The target is uracil-DNA glycosylase from Actinomycetes.

Target sequence: MGSETESLLKAWPVLREEVEQPYFAELMRFVREERATHGVYPPPNQMFAAFELTPYDKVKVVILGQDPYHQPGQAMGLSFSVPRGVKAPPSLSNIGKAMVADGVGQEPLPHGDLTQWAEQGVLLLNTALSVRQDQANSHAKEWKQFTDAAISRLDERDRPVVFVLWGQSAQKTLPLIHKQRDRVVDAPHPAARGPHQSDFRSRKTFSRVNALLEQHGEVPIDWALV

Starting nanobody, numbered sequentially along the chain: QVQLQESGGGLVQAGGSLRLSCAASERLDVRWVVGWFRQAPGREREFLAQIYPRLGITYYAESVKDRTTISRDNAKNTVYLEMNNLNADDTGIYFCAARGVGSSRKPGEYQYWGQGTQVTVSS

The predicted pose of the binder on its target:
Amino acid sequence: MGSETESLLKAWPVLREEVEQPYFAELMRFVREERATHGVYPPPNQMFAAFELTPYDKVKVVILGQDPYHQPGQAMGLSFSVPRGVKAPPSLSNIGKAMVADGVGQEPLPHGDLTQWAEQGVLLLNTALSVRQDQANSHAKEWKQFTDAAISRLDERDRPVVFVLWGQSAQKTLPLIHKQRDRVVDAPHPAARGPHQSDFRSRKTFSRVNALLEQHGEVPIDWALV
Amino acid sequence: QVQLQESGGGLVQAGGSLRLSCAASERLDVRWVVGWFRQAPGREREFLAQIYPRLGITYYAESVKDRTTISRDNAKNTVYLEMNNLNADDTGIYFCAARGVGSSRKPGEYQYWGQGTQVTVSS
Repeated sequence: MGSETESLLKAWPVLREEVEQPYFAELMRFVREERATHGVYPPPNQMFAAFELTPYDKVKVVILGQDPYHQPGQAMGLSFSVPRGVKAPPSLSNIGKAMVADGVGQEPLPHGDLTQWAEQGVLLLNTALSVRQDQANSHAKEWKQFTDAAISRLDERDRPVVFVLWGQSAQKTLPLIHKQRDRVVDAPHPAARGPHQSDFRSRKTFSRVNALLEQHGEVPIDWALV
Repeated sequence: QVQLQESGGGLVQAGGSLRLSCAASERLDVRWVVGWFRQAPGREREFLAQIYPRLGITYYAESVKDRTTISRDNAKNTVYLEMNNLNADDTGIYFCAARGVGSSRKPGEYQYWGQGTQVTVSS
């Protein structure tokens, strides 16, 4: 069991039985082989960053993405996030505009590093935790069982979790969400164009999340990036 | 339990730079976030920067971000703070501190503190 898995299990002990299953060893082998012959993102030390930054017991909100950004220097293990100094990709730029429209952001977006959200209990989870360079969704099949298990463990929790599901792909996780079903916030995908882009920006996702959190006695998220 | 020891403080000329080290008694790249703080006379302790040594993720307070660098050498269990273009307002005691990954960056969440190193900026 590698150091990445040890760090994961410290933050998410509920996944121990999951990572002990044979498929997980096969998944880790698959990712290692991919890294040996291709560019694979994020780097190995950041592959489980979302889990490490937002431990199981601290999760208040989940924001689902599909897979990591697939070009060098972008992915950091947090859905939609890019490191400070990296130009915001279109999805993240539109998230910034939605934040402004929702009264929780500023123009211009000061940076794209969403670690501040993760530290407040926002799990920035991609359904695939790795991706081959220039090949979107290239590892989606291999990660599905693991990330579905993580979502199910959160759904089973007594403490409420708000699920943010942007776009049809993320919304395919709805069958996994039962106990937390009244705490789903949906919108079009942030990369949507045309009328769906305007719809995404106007949904007040961030305020709706905070209203649900306050309804259950949780401290709201300070969404502002500084 | 991690023990932290700062070094590199002292007297610095205005316009100069500081380079501080924070040595740890155990591996920092397993479960720790390391932050740097300072306390000017008569002021509250101020957050400057933090690093996740395992993840390589950094964050800087807005007031110092343009002249400050936090870094680490995991082989030496050491985190560094560099700050340039110092002025009198940078005089104070500089502390490194550690918190568990997954906690907040507020000073109260940092459980382990070094004893501090004095930096004095003269004109």

All structures and outcomes here are computed predictions, and none has been checked by experiment.

## Variant 1: I57->H

According to the prediction, I57->H binds far worse than the starting design. In the binder's CDR2 loop, I57 rests against target M76 and T115. With histidine, the binder can't be placed reliably, so we can only infer that this more polar ring suits the methionine poorly.

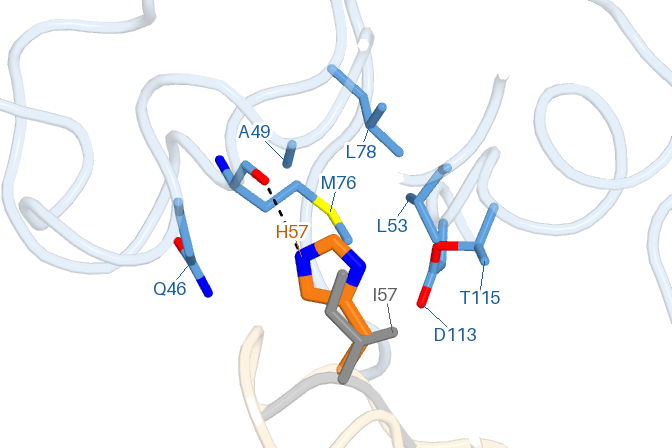
Binder I57->H near target M76 and T115, with the old side chain gray, the new one orange and target residues blue. These views use one predicted model apiece and draw its polar contacts as dashes; the description keeps to bonds found in a majority of the models.

## Variant 2: Y59->S

Bottom line on Y59->S: much poorer predicted binding. This CDR2 tyrosine lies against target R84 and V226, and the variant has no dependable binding arrangement. Serine keeps a hydroxyl, but is probably too small to replace the ring's surface.

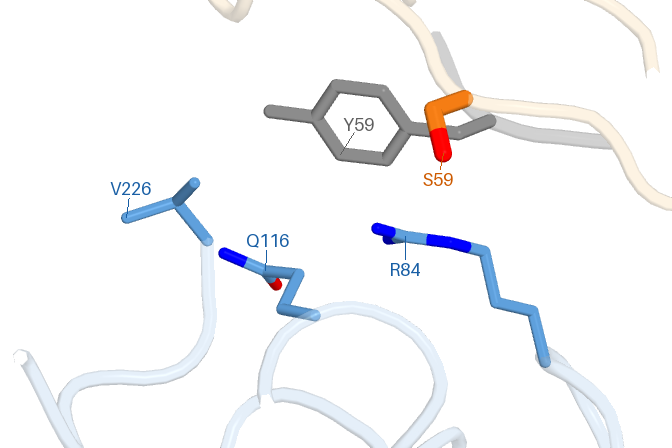
Binder Y59->S beside target R84 and V226.

## Variant 3: I57->Y

The I57->Y mutation enhances predicted affinity and becomes the current lead. Tyrosine keeps the contacts with target M76 and T115, reaches Q46 and hydrogen bonds to the M76 backbone. That combination of broad ring and bonding tip plausibly explains the gain.

Elsewhere, binder V101 meets target L53 and binder R105 hydrogen bonds to target T115, while binder Q50 loses its bond to target E119.

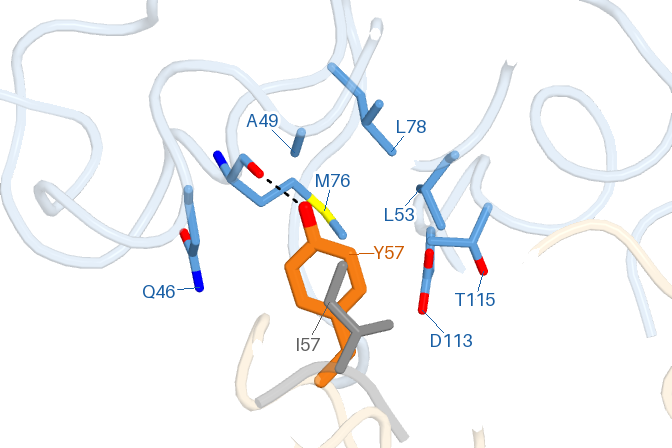
Binder I57->Y among target Q46, M76 and T115.

## Variant 4: R54->Y

The prediction has R54->Y binding far worse than the current lead. R54, in CDR2, forms a salt bridge with target E52, a hydrogen bond to S7 and a backbone hydrogen bond to N45. Tyrosine can't supply that charge, which may matter in this design, but the variant's placement is too uncertain to tell.

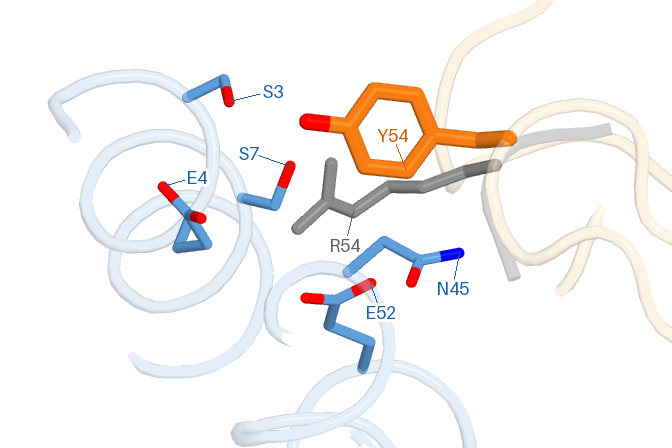
Binder R54->Y, overlaid on the earlier pose, near target S7, N45 and E52.

## Variant 5: R31->N

For R31->N, the bottom line is much weaker predicted binding. R31, in CDR1, has no consistent target partner in the current lead, yet asparagine leaves us without a trustworthy complex. The contacts don't explain this one.

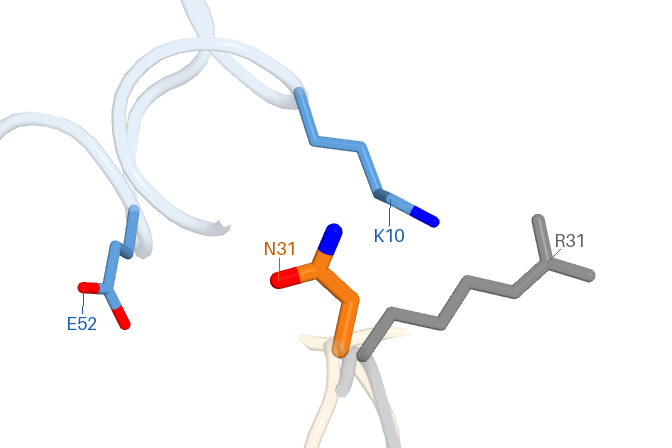
Binder R31->N, overlaid on the earlier pose, near target K10 and E52.

## Variant 6: V33->P + R54->K

Together, V33->P + R54->K sharply reduce computed affinity. Binder V33, in CDR1, makes no lasting target contact, whereas R54 engages target S7, N45 and E52. No clear binding arrangement emerges for the pair. Proline may distort the backbone, or lysine may miss arginine's bonding geometry despite keeping the charge. We can't separate the two.

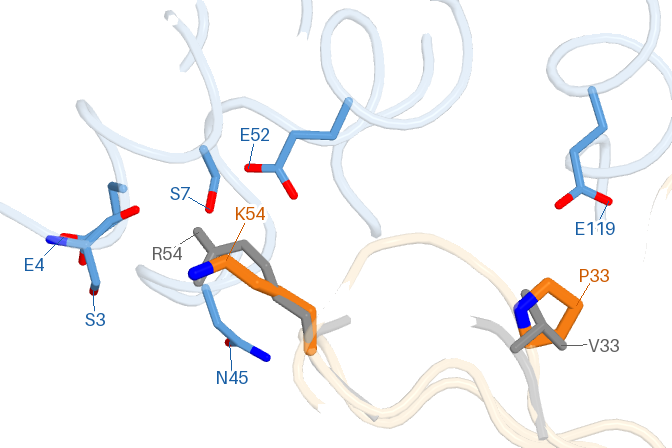
Binder V33->P + R54->K, overlaid on the earlier pose, with target S7, E52 and E119.

## Variant 7: S103->I

According to the prediction, S103->I binds about as well as the current lead, so we keep serine. Either side chain at this CDR3 position only grazes target E119, suggesting that extra hydrophobic bulk has little to grip. Binder V30 loses contact with target K10, and binder R105 its bond to target T115, at no evident cost.

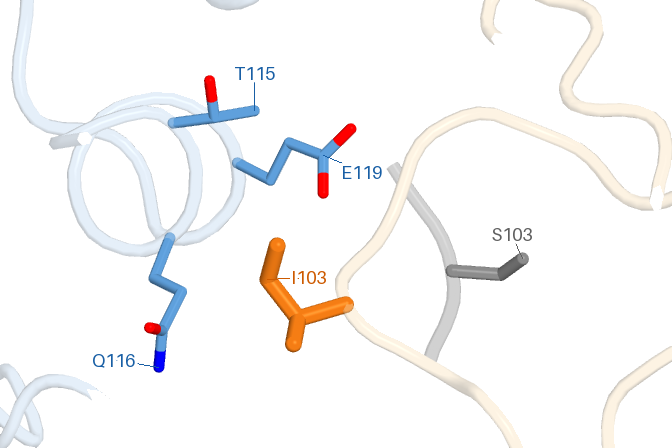
Binder S103->I near target T115 and E119, with the old binder overlaid on the new pose.

## Variant 8: Y57->L

Bottom line on Y57->L: poorer predicted binding. Leucine only brushes target Q46, L53, M76 and T115, and has no hydroxyl for the M76 backbone. Binder R105 also loses its bond to target T115. Hydrophobicity alone apparently can't replace tyrosine's reach and bonding, so Y57 stays.

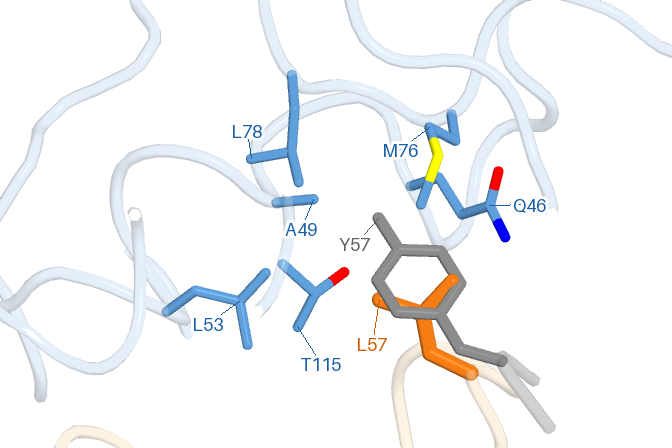
Binder Y57->L among target Q46, L53, M76 and T115.

## Variant 9: L28->P + G102->W

The L28->P + G102->W pair raises modelled affinity, and both mutations enter the current lead. In CDR3, glycine only skims target L53 and E119. Tryptophan hydrogen bonds to the target's L53 backbone and leans on P55 and K58, whose hydrocarbon portions suit a large ring. Binder R31 also gains contact with target E52, and binder V101 with target E119, while binder V30 and R105 shed contacts.

Position 28, in CDR1, has no stable target contact before or after. Tryptophan is therefore the likelier contributor, but proline could help by shaping its loop.

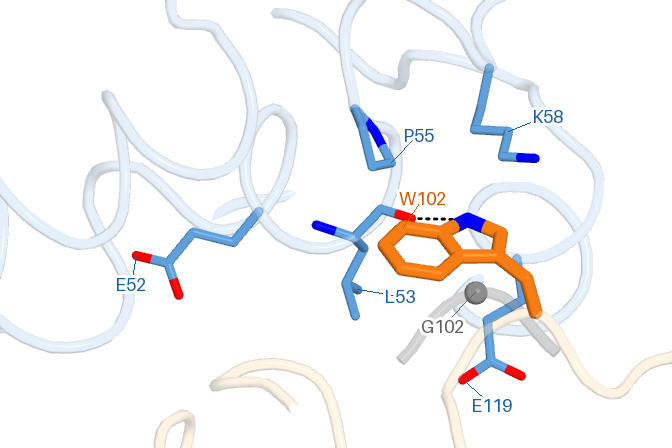
Binder G102->W beside target L53, P55 and K58.

## Variant 10: S104->A

The S104->A variant is predicted to bind far worse than the current lead. S104 has no regular target partner, yet removing its hydroxyl leaves the binder's placement unresolved. It might support the shape of CDR3, but the contacts offer no explanation.

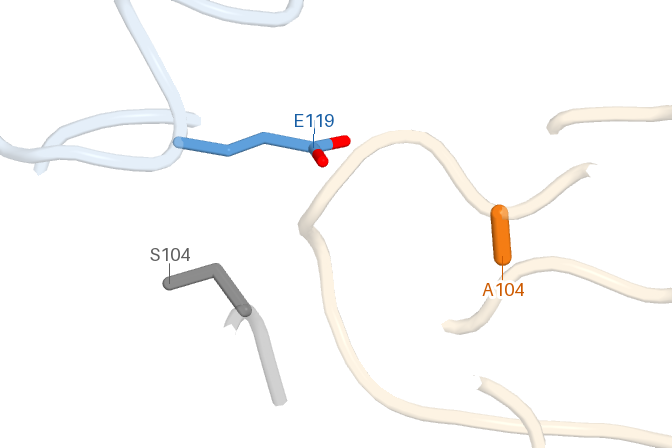
Binder S104->A, overlaid on the earlier pose, near target E119.

## Variant 11: R54->Y

Now take R54->Y on the current lead. The bottom line: predicted binding is essentially unaffected, and arginine stays. Tyrosine gives up the bonds to target S7 and E52, keeping only the backbone hydrogen bond to N45. Remember how costly this mutation is in variant 4? The binder now carries P28 and W102, which seem to make it less dependent on arginine.

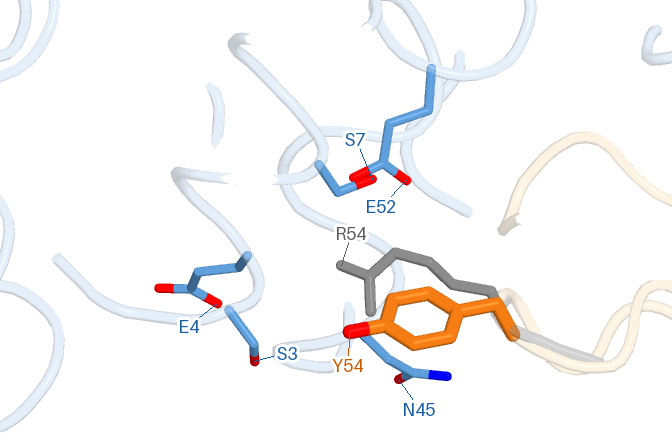
Binder R54->Y near target S7, N45 and E52.

## Variant 12: G100->D

The G100->D mutation improves predicted affinity and joins the current lead. Neither residue at this CDR3 position holds a target contact. Elsewhere, binder V30 settles against target E52 and L53, and binder Y52 against target T115, while binder R31 and R54 lose some packing. Replacing flexible glycine may steady the loop and shift the fit, though no direct contact explains the gain.

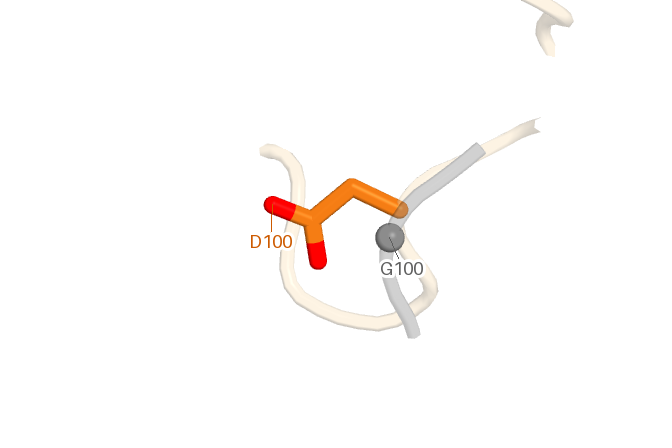
Binder G100->D, with no target residue close enough to be drawn.

## Variant 13: V101->Y

According to the prediction, V101->Y binds much like the current lead, so valine stays. The larger CDR3 side chain keeps contact with target E119 and adds L53. Other contacts come and go, with binder V30 leaving target L53 and binder Y52 leaving target T115. This looks like an even trade.

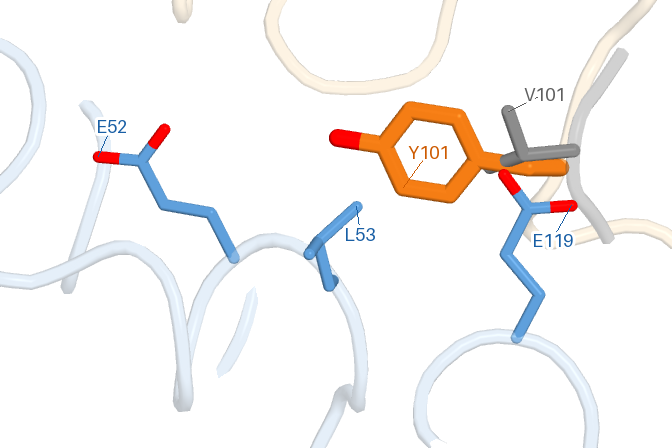
Binder V101->Y near target E52, L53 and E119.

## Variant 14: R54->N

Bottom line on R54->N: little change in expected binding, and it isn't carried forward. Asparagine loses the bonds to target S7 and E52 but retains the backbone bond to N45, while binder W102 gains contact with target K10. Again, the salt bridge appears dispensable at this stage.

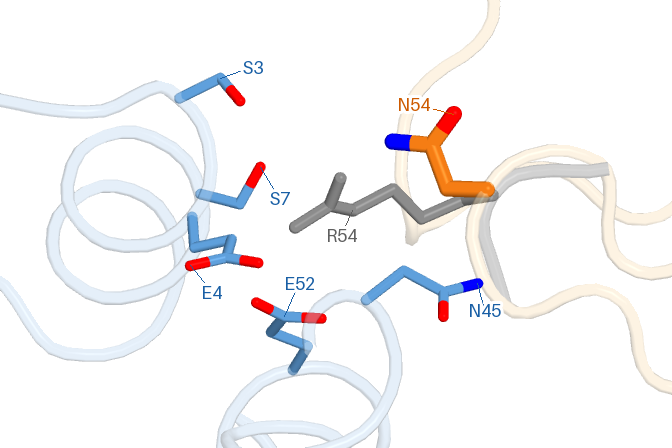
Binder R54->N near target S7, N45 and E52.

## Variant 15: Y57->I + W102->A

The Y57->I + W102->A pair greatly reduces predicted affinity. Of the contacts these rings make, isoleucine keeps only target M76 and alanine only target K58, and both hydrogen bonds to the target backbone disappear. Binder V101 also loses target E119. This fits both rings acting as anchors, though we can't divide the loss between them.

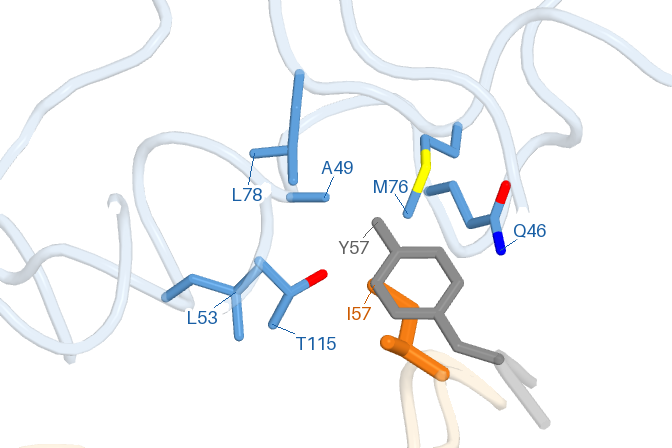
Binder Y57->I among target Q46, M76 and T115.

## What this target wants

The best design overall is variant 12, carrying L28->P + I57->Y + G100->D + G102->W. It is predicted to bind far better than the start, with a confidently modelled interface.

Final sequence: QVQLQESGGGLVQAGGSLRLSCAASERPDVRWVVGWFRQAPGREREFLAQIYPRLGYTYYAESVKDRTTISRDNAKNTVYLEMNNLNADDTGIYFCAARDVWSSRKPGEYQYWGQGTQVTVSS

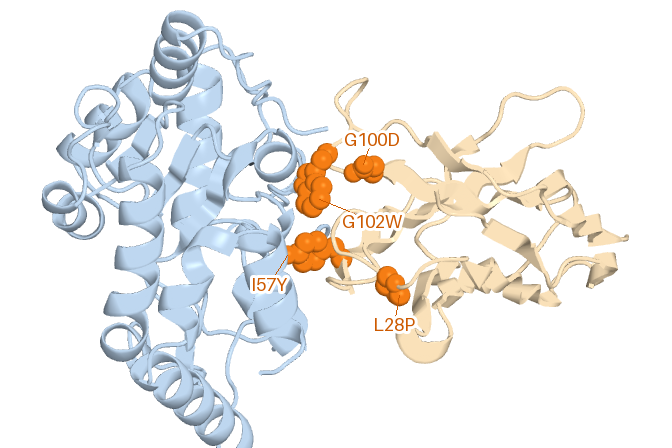
The final complex, with the target pale blue, the binder pale orange and side chains that differ from the start as orange spheres.

So what do the predictions favor? Above all, large aromatic side chains that both cover target surface and hydrogen bond to its backbone: tyrosine at binder position 57, against target Q46, M76 and T115, and probably tryptophan at 102, beside target L53, P55 and K58.

CDR2 carries much of the rest, with Y59 against target R84, Y52 against target L53, T115 and E119, and L55 against target A49 and L53. Binder R99 and D29 form salt bridges with target E119 and K10, respectively. Of these binder residues, only Y59 is tested, and its ring is strongly favored over serine.

The predictions also favor aspartate over glycine at binder position 100, while extra bulk at 101 or 103 brings nothing. Position 54 accepts tyrosine or asparagine in designs with P28 and W102, but arginine is the safer choice without them. Finally, they argue against histidine or aliphatic residues at 57, and against assuming that residues such as binder R31 and S104 are free to change just because they lack a steady target contact.